Designing a minibinder for a Mesorhizobium transcriptional regulator

The target was a winged helix-turn-helix transcriptional regulator from an unclassified Mesorhizobium, possibly just one domain of the protein.

Target sequence: MPESTDDPPKKPPLIGALLRVPALAIHRKLIRDLRASGFDDLSPPHMAVIQYPGPDGMRPSALAERAAMSKQAMNQLLKTLEGMGYIIRSAAPDDAGGTVVNFTDRGRAAYQKMADILLDIEREWAEELGPKRFQELKTLLGDLWDTPLIR

Its site ran along a helix bearing hydrophobic V21, L24 and I31 among R20, H27, R28, R32 and R35. It continued across S43, P44, P45 and H46 to the patch from A67 to S70.

The binder had 63 residues and began as this sequence: SKAEKFLEKAEKAYFEGKISEPEFMKLFMYALALDLGDEKSMKLVLKMMDDDERKRAKKYEKN

Computed backbone of the complex, before any changes:
Amino acid sequence: MPESTDDPPKKPPLIGALLRVPALAIHRKLIRDLRASGFDDLSPPHMAVIQYPGPDGMRPSALAERAAMSKQAMNQLLKTLEGMGYIIRSAAPDDAGGTVVNFTDRGRAAYQKMADILLDIEREWAEELGPKRFQELKTLLGDLWDTPLIR
Amino acid sequence: SKAEKFLEKAEKAYFEGKISEPEFMKLFMYALALDLGDEKSMKLVLKMMDDDERKRAKKYEKN
Repeated sequence: MPESTDDPPKKPPLIGALLRVPALAIHRKLIRDLRASGFDDLSPPHMAVIQYPGPDGMRPSALAERAAMSKQAMNQLLKTLEGMGYIIRSAAPDDAGGTVVNFTDRGRAAYQKMADILLDIEREWAEELGPKRFQELKTLLGDLWDTPLIR
Repeated sequence: SKAEKFLEKAEKAYFEGKISEPEFMKLFMYALALDLGDEKSMKLVLKMMDDDERKRAKKYEKN
């Protein structure tokens, strides 16, 4: 195996790998920075759930659907997140049956920190690629977002 | 990397219709925990899986 010569050019990655590898890097940095900010008890499944409840809360069944998880898996995560102090469950305001998941102050702080870290990642990528080229990348991905190819 | 190879297998299975979107999302979370070297997170994700899903995750991790 030659160590002193250039290898032949390898086949460029297809679009699946081009999206998957950077997405993994984004999630890795997000988790590491979030933990360093005082949320060191969160794991990837917790963070996948925390991104969804809005200010008005969300029912567990809707959370499971949005997160693409089974109802059983979501219920297990919600118990853990409640015990860790990130969410609370309360009665639905408009219905006699069922609960709504809402953030605690700690949950809202974690959500806000996640948003801040994601913005920092975008600034770093814009610096690396150039702001114009980074914005073009985002525009192209956004153009696909609303098409039947993605949705 | 090991996590990238794991995800490539999971994505192929999902594209081929062999696994559902919920299973793919669990495999993605497992790959992320693997990439972090975070055994506690890996165990949490495995607990969210059924037996067939765990077998698939272990197979993808070893190959």

Its first helix faced the target's R20 and V21, its second stretched from the target's A68 to R28, and its third lay over the target's P45. Each mutant was made from the best design so far, called the current lead, and compared with it. All structures and outcomes here came from computation rather than measurement, and real binding may differ.

1. Predicted binding affinity following P22A+A33R+S41H turned out lower, so the starting design remained the lead. The binder's P22 had rested against target A68, its A33 had grazed target P44, and its S41 had hydrogen-bonded to target S43. The mutant could not be placed reliably. Two small side chains near the target had become bulky, which suggested crowding, but no edit could be singled out.

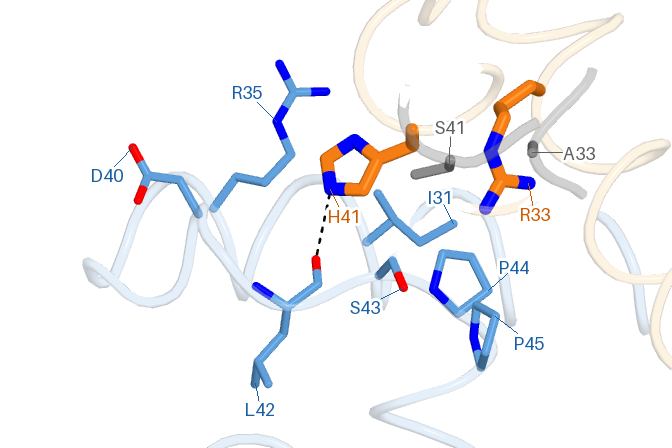
S41H and A33R near target R35, S43, P44 and P45, with old side chains gray, new ones orange and target residues blue. The close-ups each come from a single predicted structure, whose polar contacts are dashed; the text follows the consensus of the predictions, so the two can differ.

2. For the binder carrying P22E+L44M, predicted association with the target was favored, and this became the current lead. In the binder's second helix, P22 had met target A68, whereas E22 lay against target M69 and S70 and hydrogen-bonded to the backbone of S70. In the third helix, M44 kept leucine's contacts with target P45 and H46, while binder M48 lost target A73 and L77. The new hydrogen bond or methionine's flexibility may have helped.

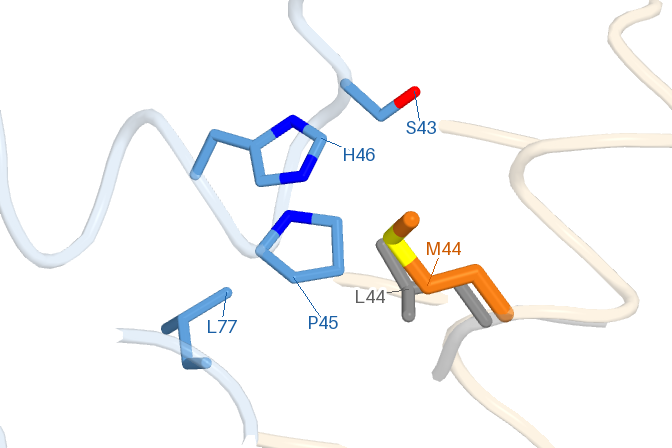
L44M beside target S43, P45, H46 and L77.

3. Mutant E11K was flagged as far down in predicted affinity and was dropped. E11, in the binder's first helix, had formed a salt bridge with target R20, and with lysine there was no dependable pose. Reversing the charge presumably turned attraction into repulsion at this arginine-rich site.

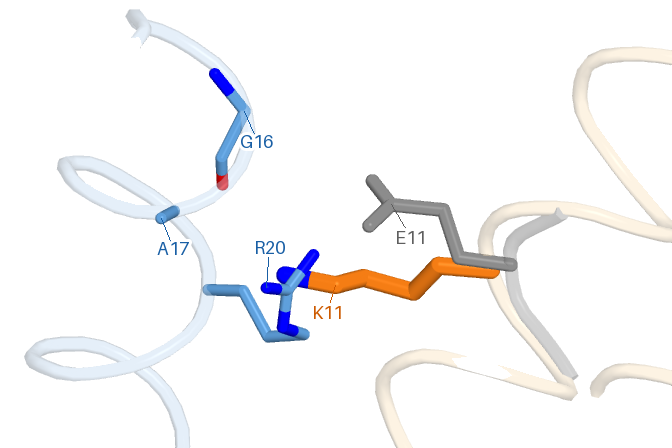
E11K, overlaid on the lead's pose, with target G16, A17 and R20.

4. My guess from the prediction was that E8Q left binding about unchanged, and the lead stood. Glutamate and glutamine alike only brushed target R20, though binder L7 lost contact with target L24. Unlike E11, E8 made no salt bridge, which probably explained why its charge was dispensable.

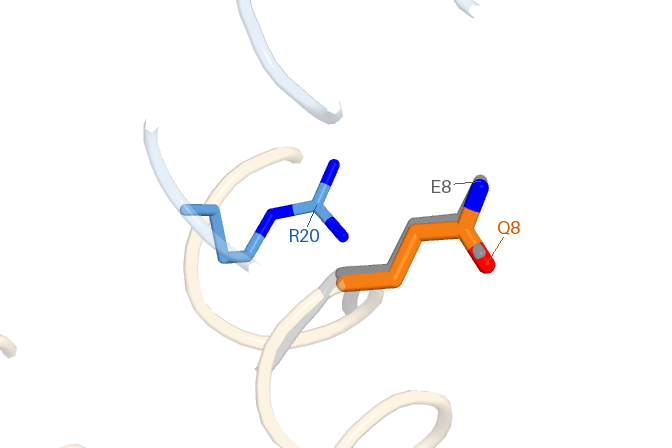
E8Q next to target R20.

5. Predicted affinity following L7E+L32M came out lower, and neither edit was kept. The binder's L7 had lain against target R20 and L24, while L32, in the middle of the second helix, had nestled among target L24, H27, R28, I31 and P44. No trustworthy pose emerged. Either a charge near a hydrophobic surface or a reshaped central side chain could have been responsible.

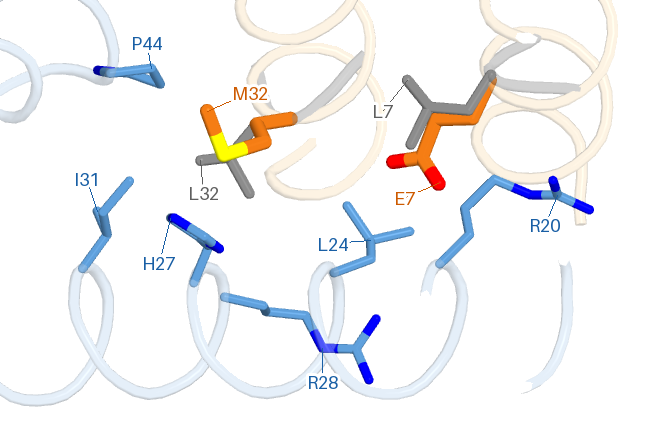
L32M and L7E, overlaid on the lead's pose, with target R20, L24, H27, R28, I31 and P44.

6. With D35S, modelled association was favored over that of the current lead, and the edit was carried forward. At the end of the binder's second helix, a salt bridge to target R28 gave way to a serine hydrogen bond with the same arginine. Binder E8 also gained contact with target R20, and binder L36 with target P44. The smaller, neutral side chain may have let the helix settle better, so a salt bridge was not automatically the best choice.

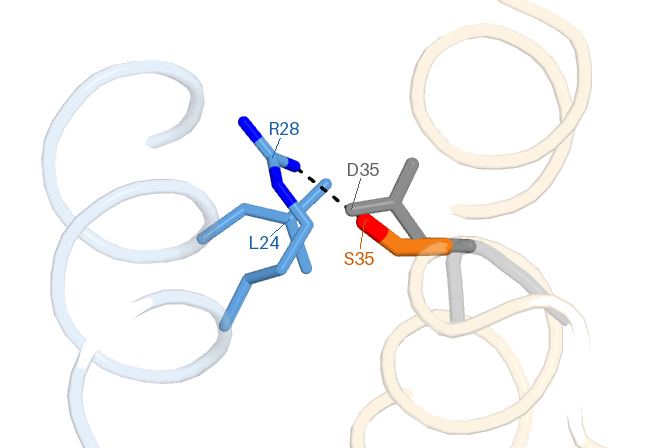
D35S with target L24 and R28.

7. Mutant M25T registered a rise in predicted affinity and became the lead. In the binder's second helix, methionine had skimmed target A67 and A68, and threonine skimmed these and M69. Binder S35 gained contact with target L24, while binder E22 lost target A68. Such light contacts did not clearly explain the gain, though a compact residue may have eased the fit.

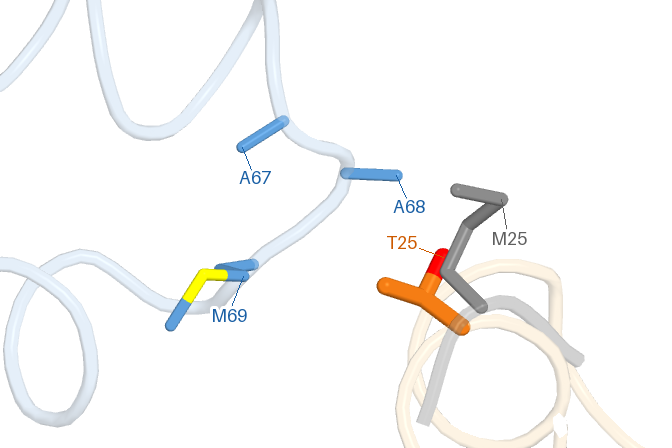
M25T facing target A67, A68 and M69.

8. The model's guess was that E4F+E8D+M44L weakened binding, so the lead was retained. Binder F4 added target L24 to the V21 contact that glutamate had made, but the shorter D8 no longer held target R20. Binder L44 kept only target P45, where methionine had also reached S43 and H46. Elsewhere, binder F28 gained target L24, and binder S35 traded that contact for a backbone hydrogen bond with target R32. The losses apparently outweighed the gains.

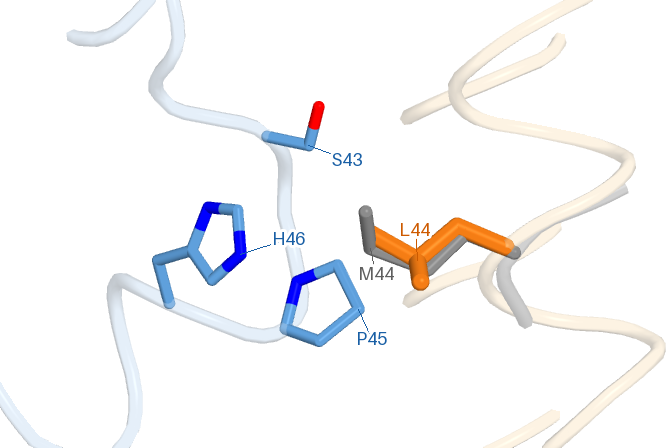
M44L beside target S43, P45 and H46.

9. Predicted affinity following E21K turned out about the same, and the edit was not adopted here. Near the start of the binder's second helix, both side chains leaned on target A68, although binder E22 lost its hydrogen bond to the backbone of target S70. Charge reversal was probably tolerated because the partner was an uncharged alanine.

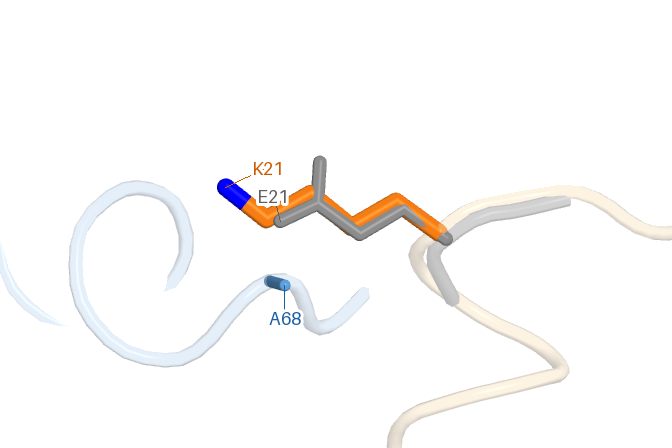
E21K against target A68.

10. For the binder carrying E11P+T25I+L36Y, predicted association was strongly disfavored, and the lead stood. Binder E11 had paired with target R20, T25 had lightly met target A67 to M69, and L36 had covered target R28, I31 and P44. The mutant's position was left uncertain. Proline removed the salt-bridging acid and tends to disrupt helices, making it a likely cause, but the two larger side chains could also have contributed.

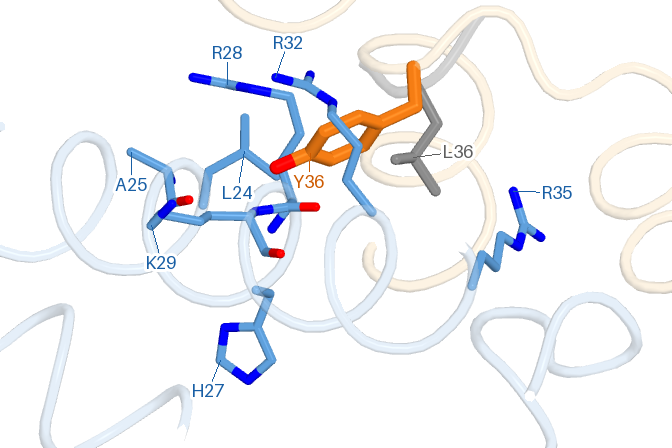
L36Y, overlaid on the lead's pose, with target L24, H27, R28, R32 and R35.

11. Mutant T25F+S41A+M44L showed a large fall in computed affinity and was set aside. Binder F25 pressed on target A68, which binder E22 also regained. In the third helix, A41 could not make serine's hydrogen bonds to target R35 and S43, and L44 again held only target P45. Binder S35 lost both target L24 and its hydrogen bond to target R28. The large ring may have shifted the second helix, though the edits were not separated.

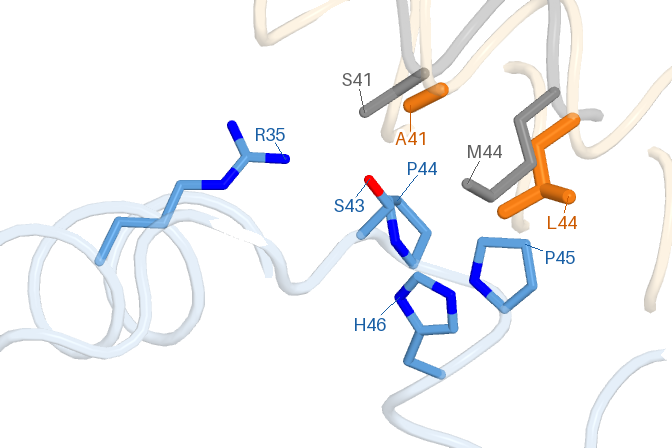
M44L and S41A with target R35, S43, P44, P45 and H46.

12. My reading of the prediction was that E21L+A31Y greatly weakened binding, so both were discarded. Binder E21 had rested on target A68, and binder A31 had just reached target L24. The model could not settle on a pose. Position 21 had already accepted lysine, so I suspected a lack of room for tyrosine at 31, without proof.

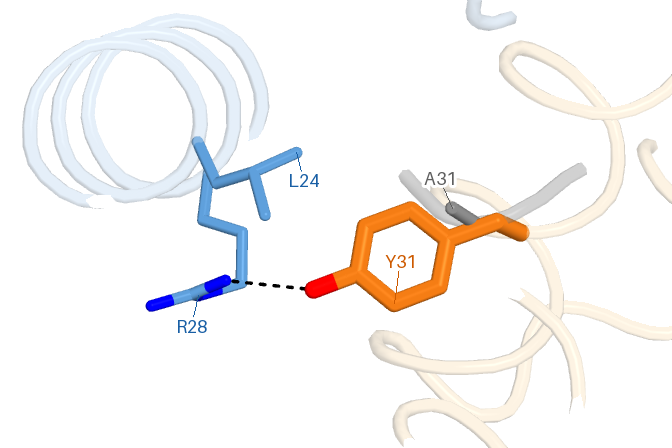
A31Y near target L24 and R28.

13. Predicted affinity following A33R alone turned out far lower, and the lead was unchanged. Alanine in the binder's second helix had made glancing contact with target P44, and arginine gave no reliable placement. A long, positive side chain probably did not fit there, which may also have accounted for mutant 1. A faint contact evidently did not mean free space.

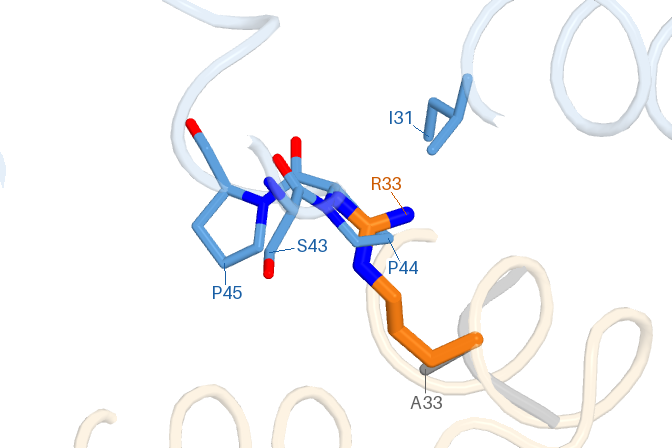
A33R, overlaid on the lead's pose, with target I31, S43, P44 and P45.

14. With L32G, computed association was disfavored relative to the current lead, so leucine stayed. Where it had filled the space among target L24, H27, R28, I31 and P44, glycine only skirted L24, H27 and P44. Binder E22 also lost its bond to the backbone of target S70. Glycine likely left a cavity and made the helix less stable.

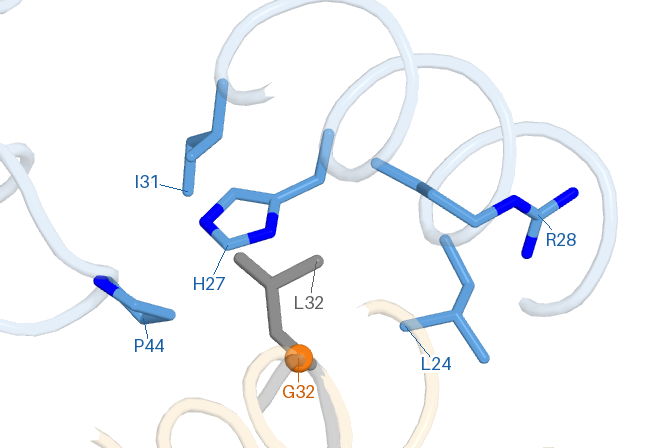
L32G among target L24, H27, R28, I31 and P44.

15. Mutant T25D+L32V was marked far down in predicted affinity and went no further. Binder D25 hardly met target A67 and A68, and V32 kept target L24, H27 and P44 but fell short of R28 and I31. Binder F28 gained target A23, but the binder's E21, E22 and S35 lost contacts with target A68, S70 and R28, respectively. Since even glycine at 32 had cost less, the charge at 25 may have added to the damage.

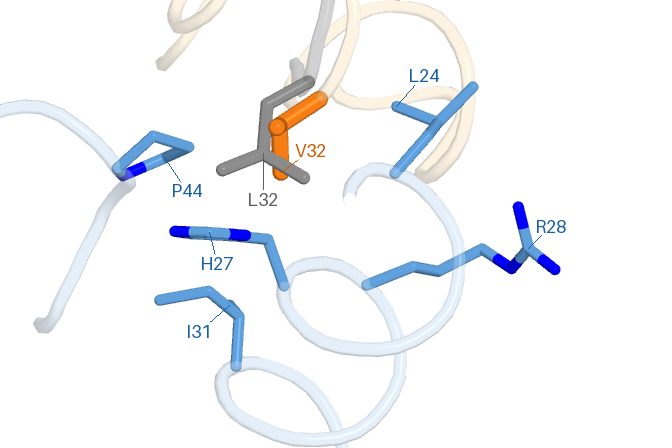
L32V among target L24, H27, R28, I31 and P44.

16. The model's estimate was that M29W left binding essentially unchanged, and methionine was retained. From the binder's second helix it had touched target P45, whereas tryptophan also spread over target P44, A48 and M69. However, binder L36 lost target P44 and binder M44 lost target S43. There was room for a ring, but its gains seemed to be offset nearby.

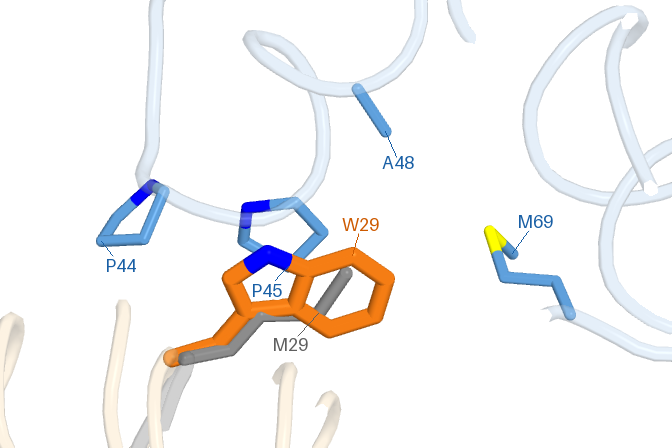
M29W with target P44, P45, A48 and M69.

17. Predicted affinity following E22Y came out about level, so the lead kept glutamate. Tyrosine lay across target A68, M69 and S70 without glutamate's hydrogen bonds to S70, and binder M44 lost target S43. Broader packing may have substituted for the polar contacts.

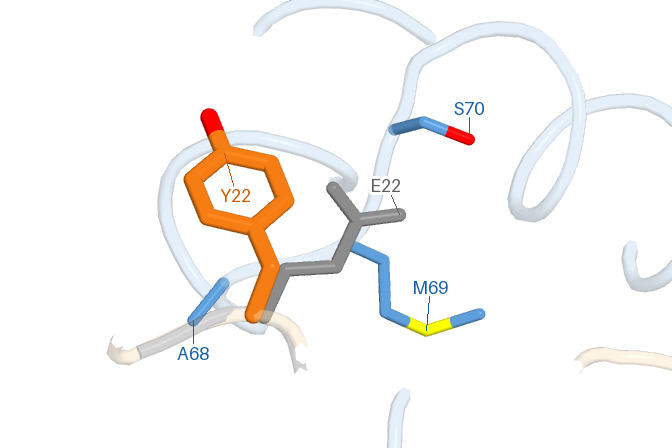
E22Y along target A68, M69 and S70.

18. For the binder carrying E22S+A31F+M48V, expected association was heavily disfavored, and nothing was carried forward. Binder E22 had engaged target M69 and S70, A31 had grazed target L24, and M48 had sat on target P45. The resulting pose was too uncertain to interpret. An aromatic residue at 31 had again accompanied a large loss, though shortening the other two side chains may also have mattered.

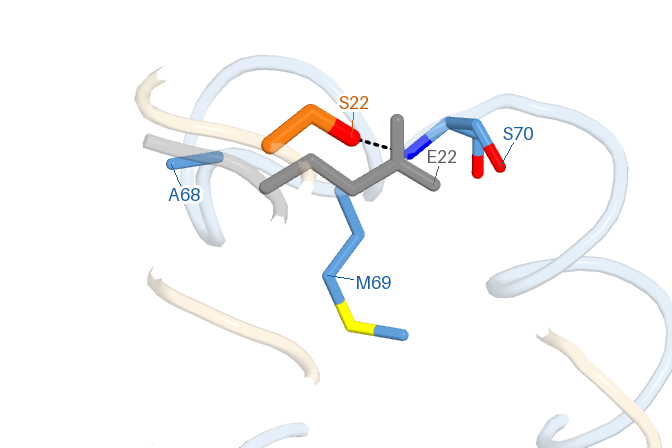
E22S beside target A68, M69 and S70.

19. Mutant F15A+E21K+S41A was flagged as up in predicted affinity and became the lead. Binder position 15 had no lasting contact with the target before or after, and K21 stayed on target A68. Binder A41 gave up hydrogen bonds to target R35 and S43 and merely brushed S43 and P44, while binder E22 lost its bond to the backbone of target S70. The contacts did not explain the improvement, but those hydrogen bonds were evidently not essential.

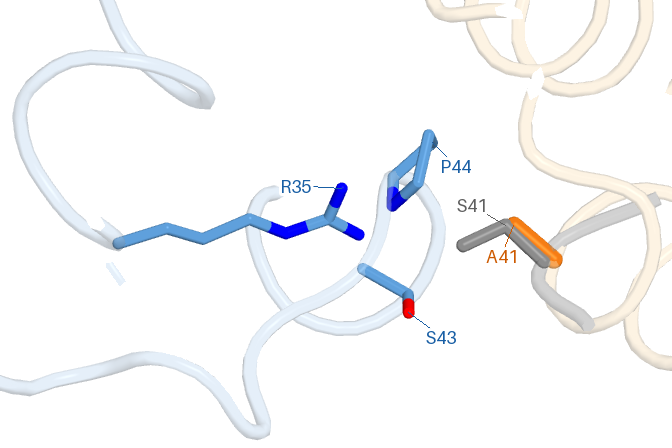
S41A near target R35, S43 and P44.

Mutant 19 was the best design overall, carrying F15A+E21K+P22E+M25T+D35S+S41A+L44M. Its interface was modelled with confidence, and it was predicted to bind far better than the starting design.

Final sequence: SKAEKFLEKAEKAYAEGKISKEEFTKLFMYALALSLGDEKAMKMVLKMMDDDERKRAKKYEKN

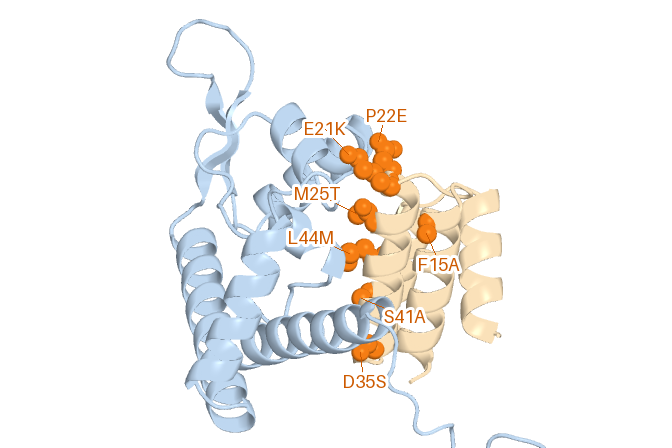
The whole final complex, with the target pale blue, the binder pale orange and side chains that differ from the start as orange spheres.

For this target, the predictions favored a hydrophobic center with well-placed polar partners for the arginines. Binder L32 filled the space among target L24, H27, R28, I31 and P44, flanked by binder F28 and L36. Binder M29, M44, V45 and M48 covered target P45, with methionine at 44 appearing preferable to leucine, though it was never tested alone. An acid was favored at binder position 11 opposite target R20, and a small, neutral hydrogen-bonding residue at 35 opposite target R28. Binder D38 paired with target R35 throughout but was never varied.

Facing target A67 to S70, the predictions favored threonine over methionine at binder position 25 and accepted glutamate or lysine at 21 and glutamate or tyrosine at 22. They also tolerated glutamine at 8 and tryptophan at 29. They argued against lysine at 11, arginine at 33 and shrinking L32, and, on evidence from combined edits only, against aromatic rings at 31 and bulk or charge at 25.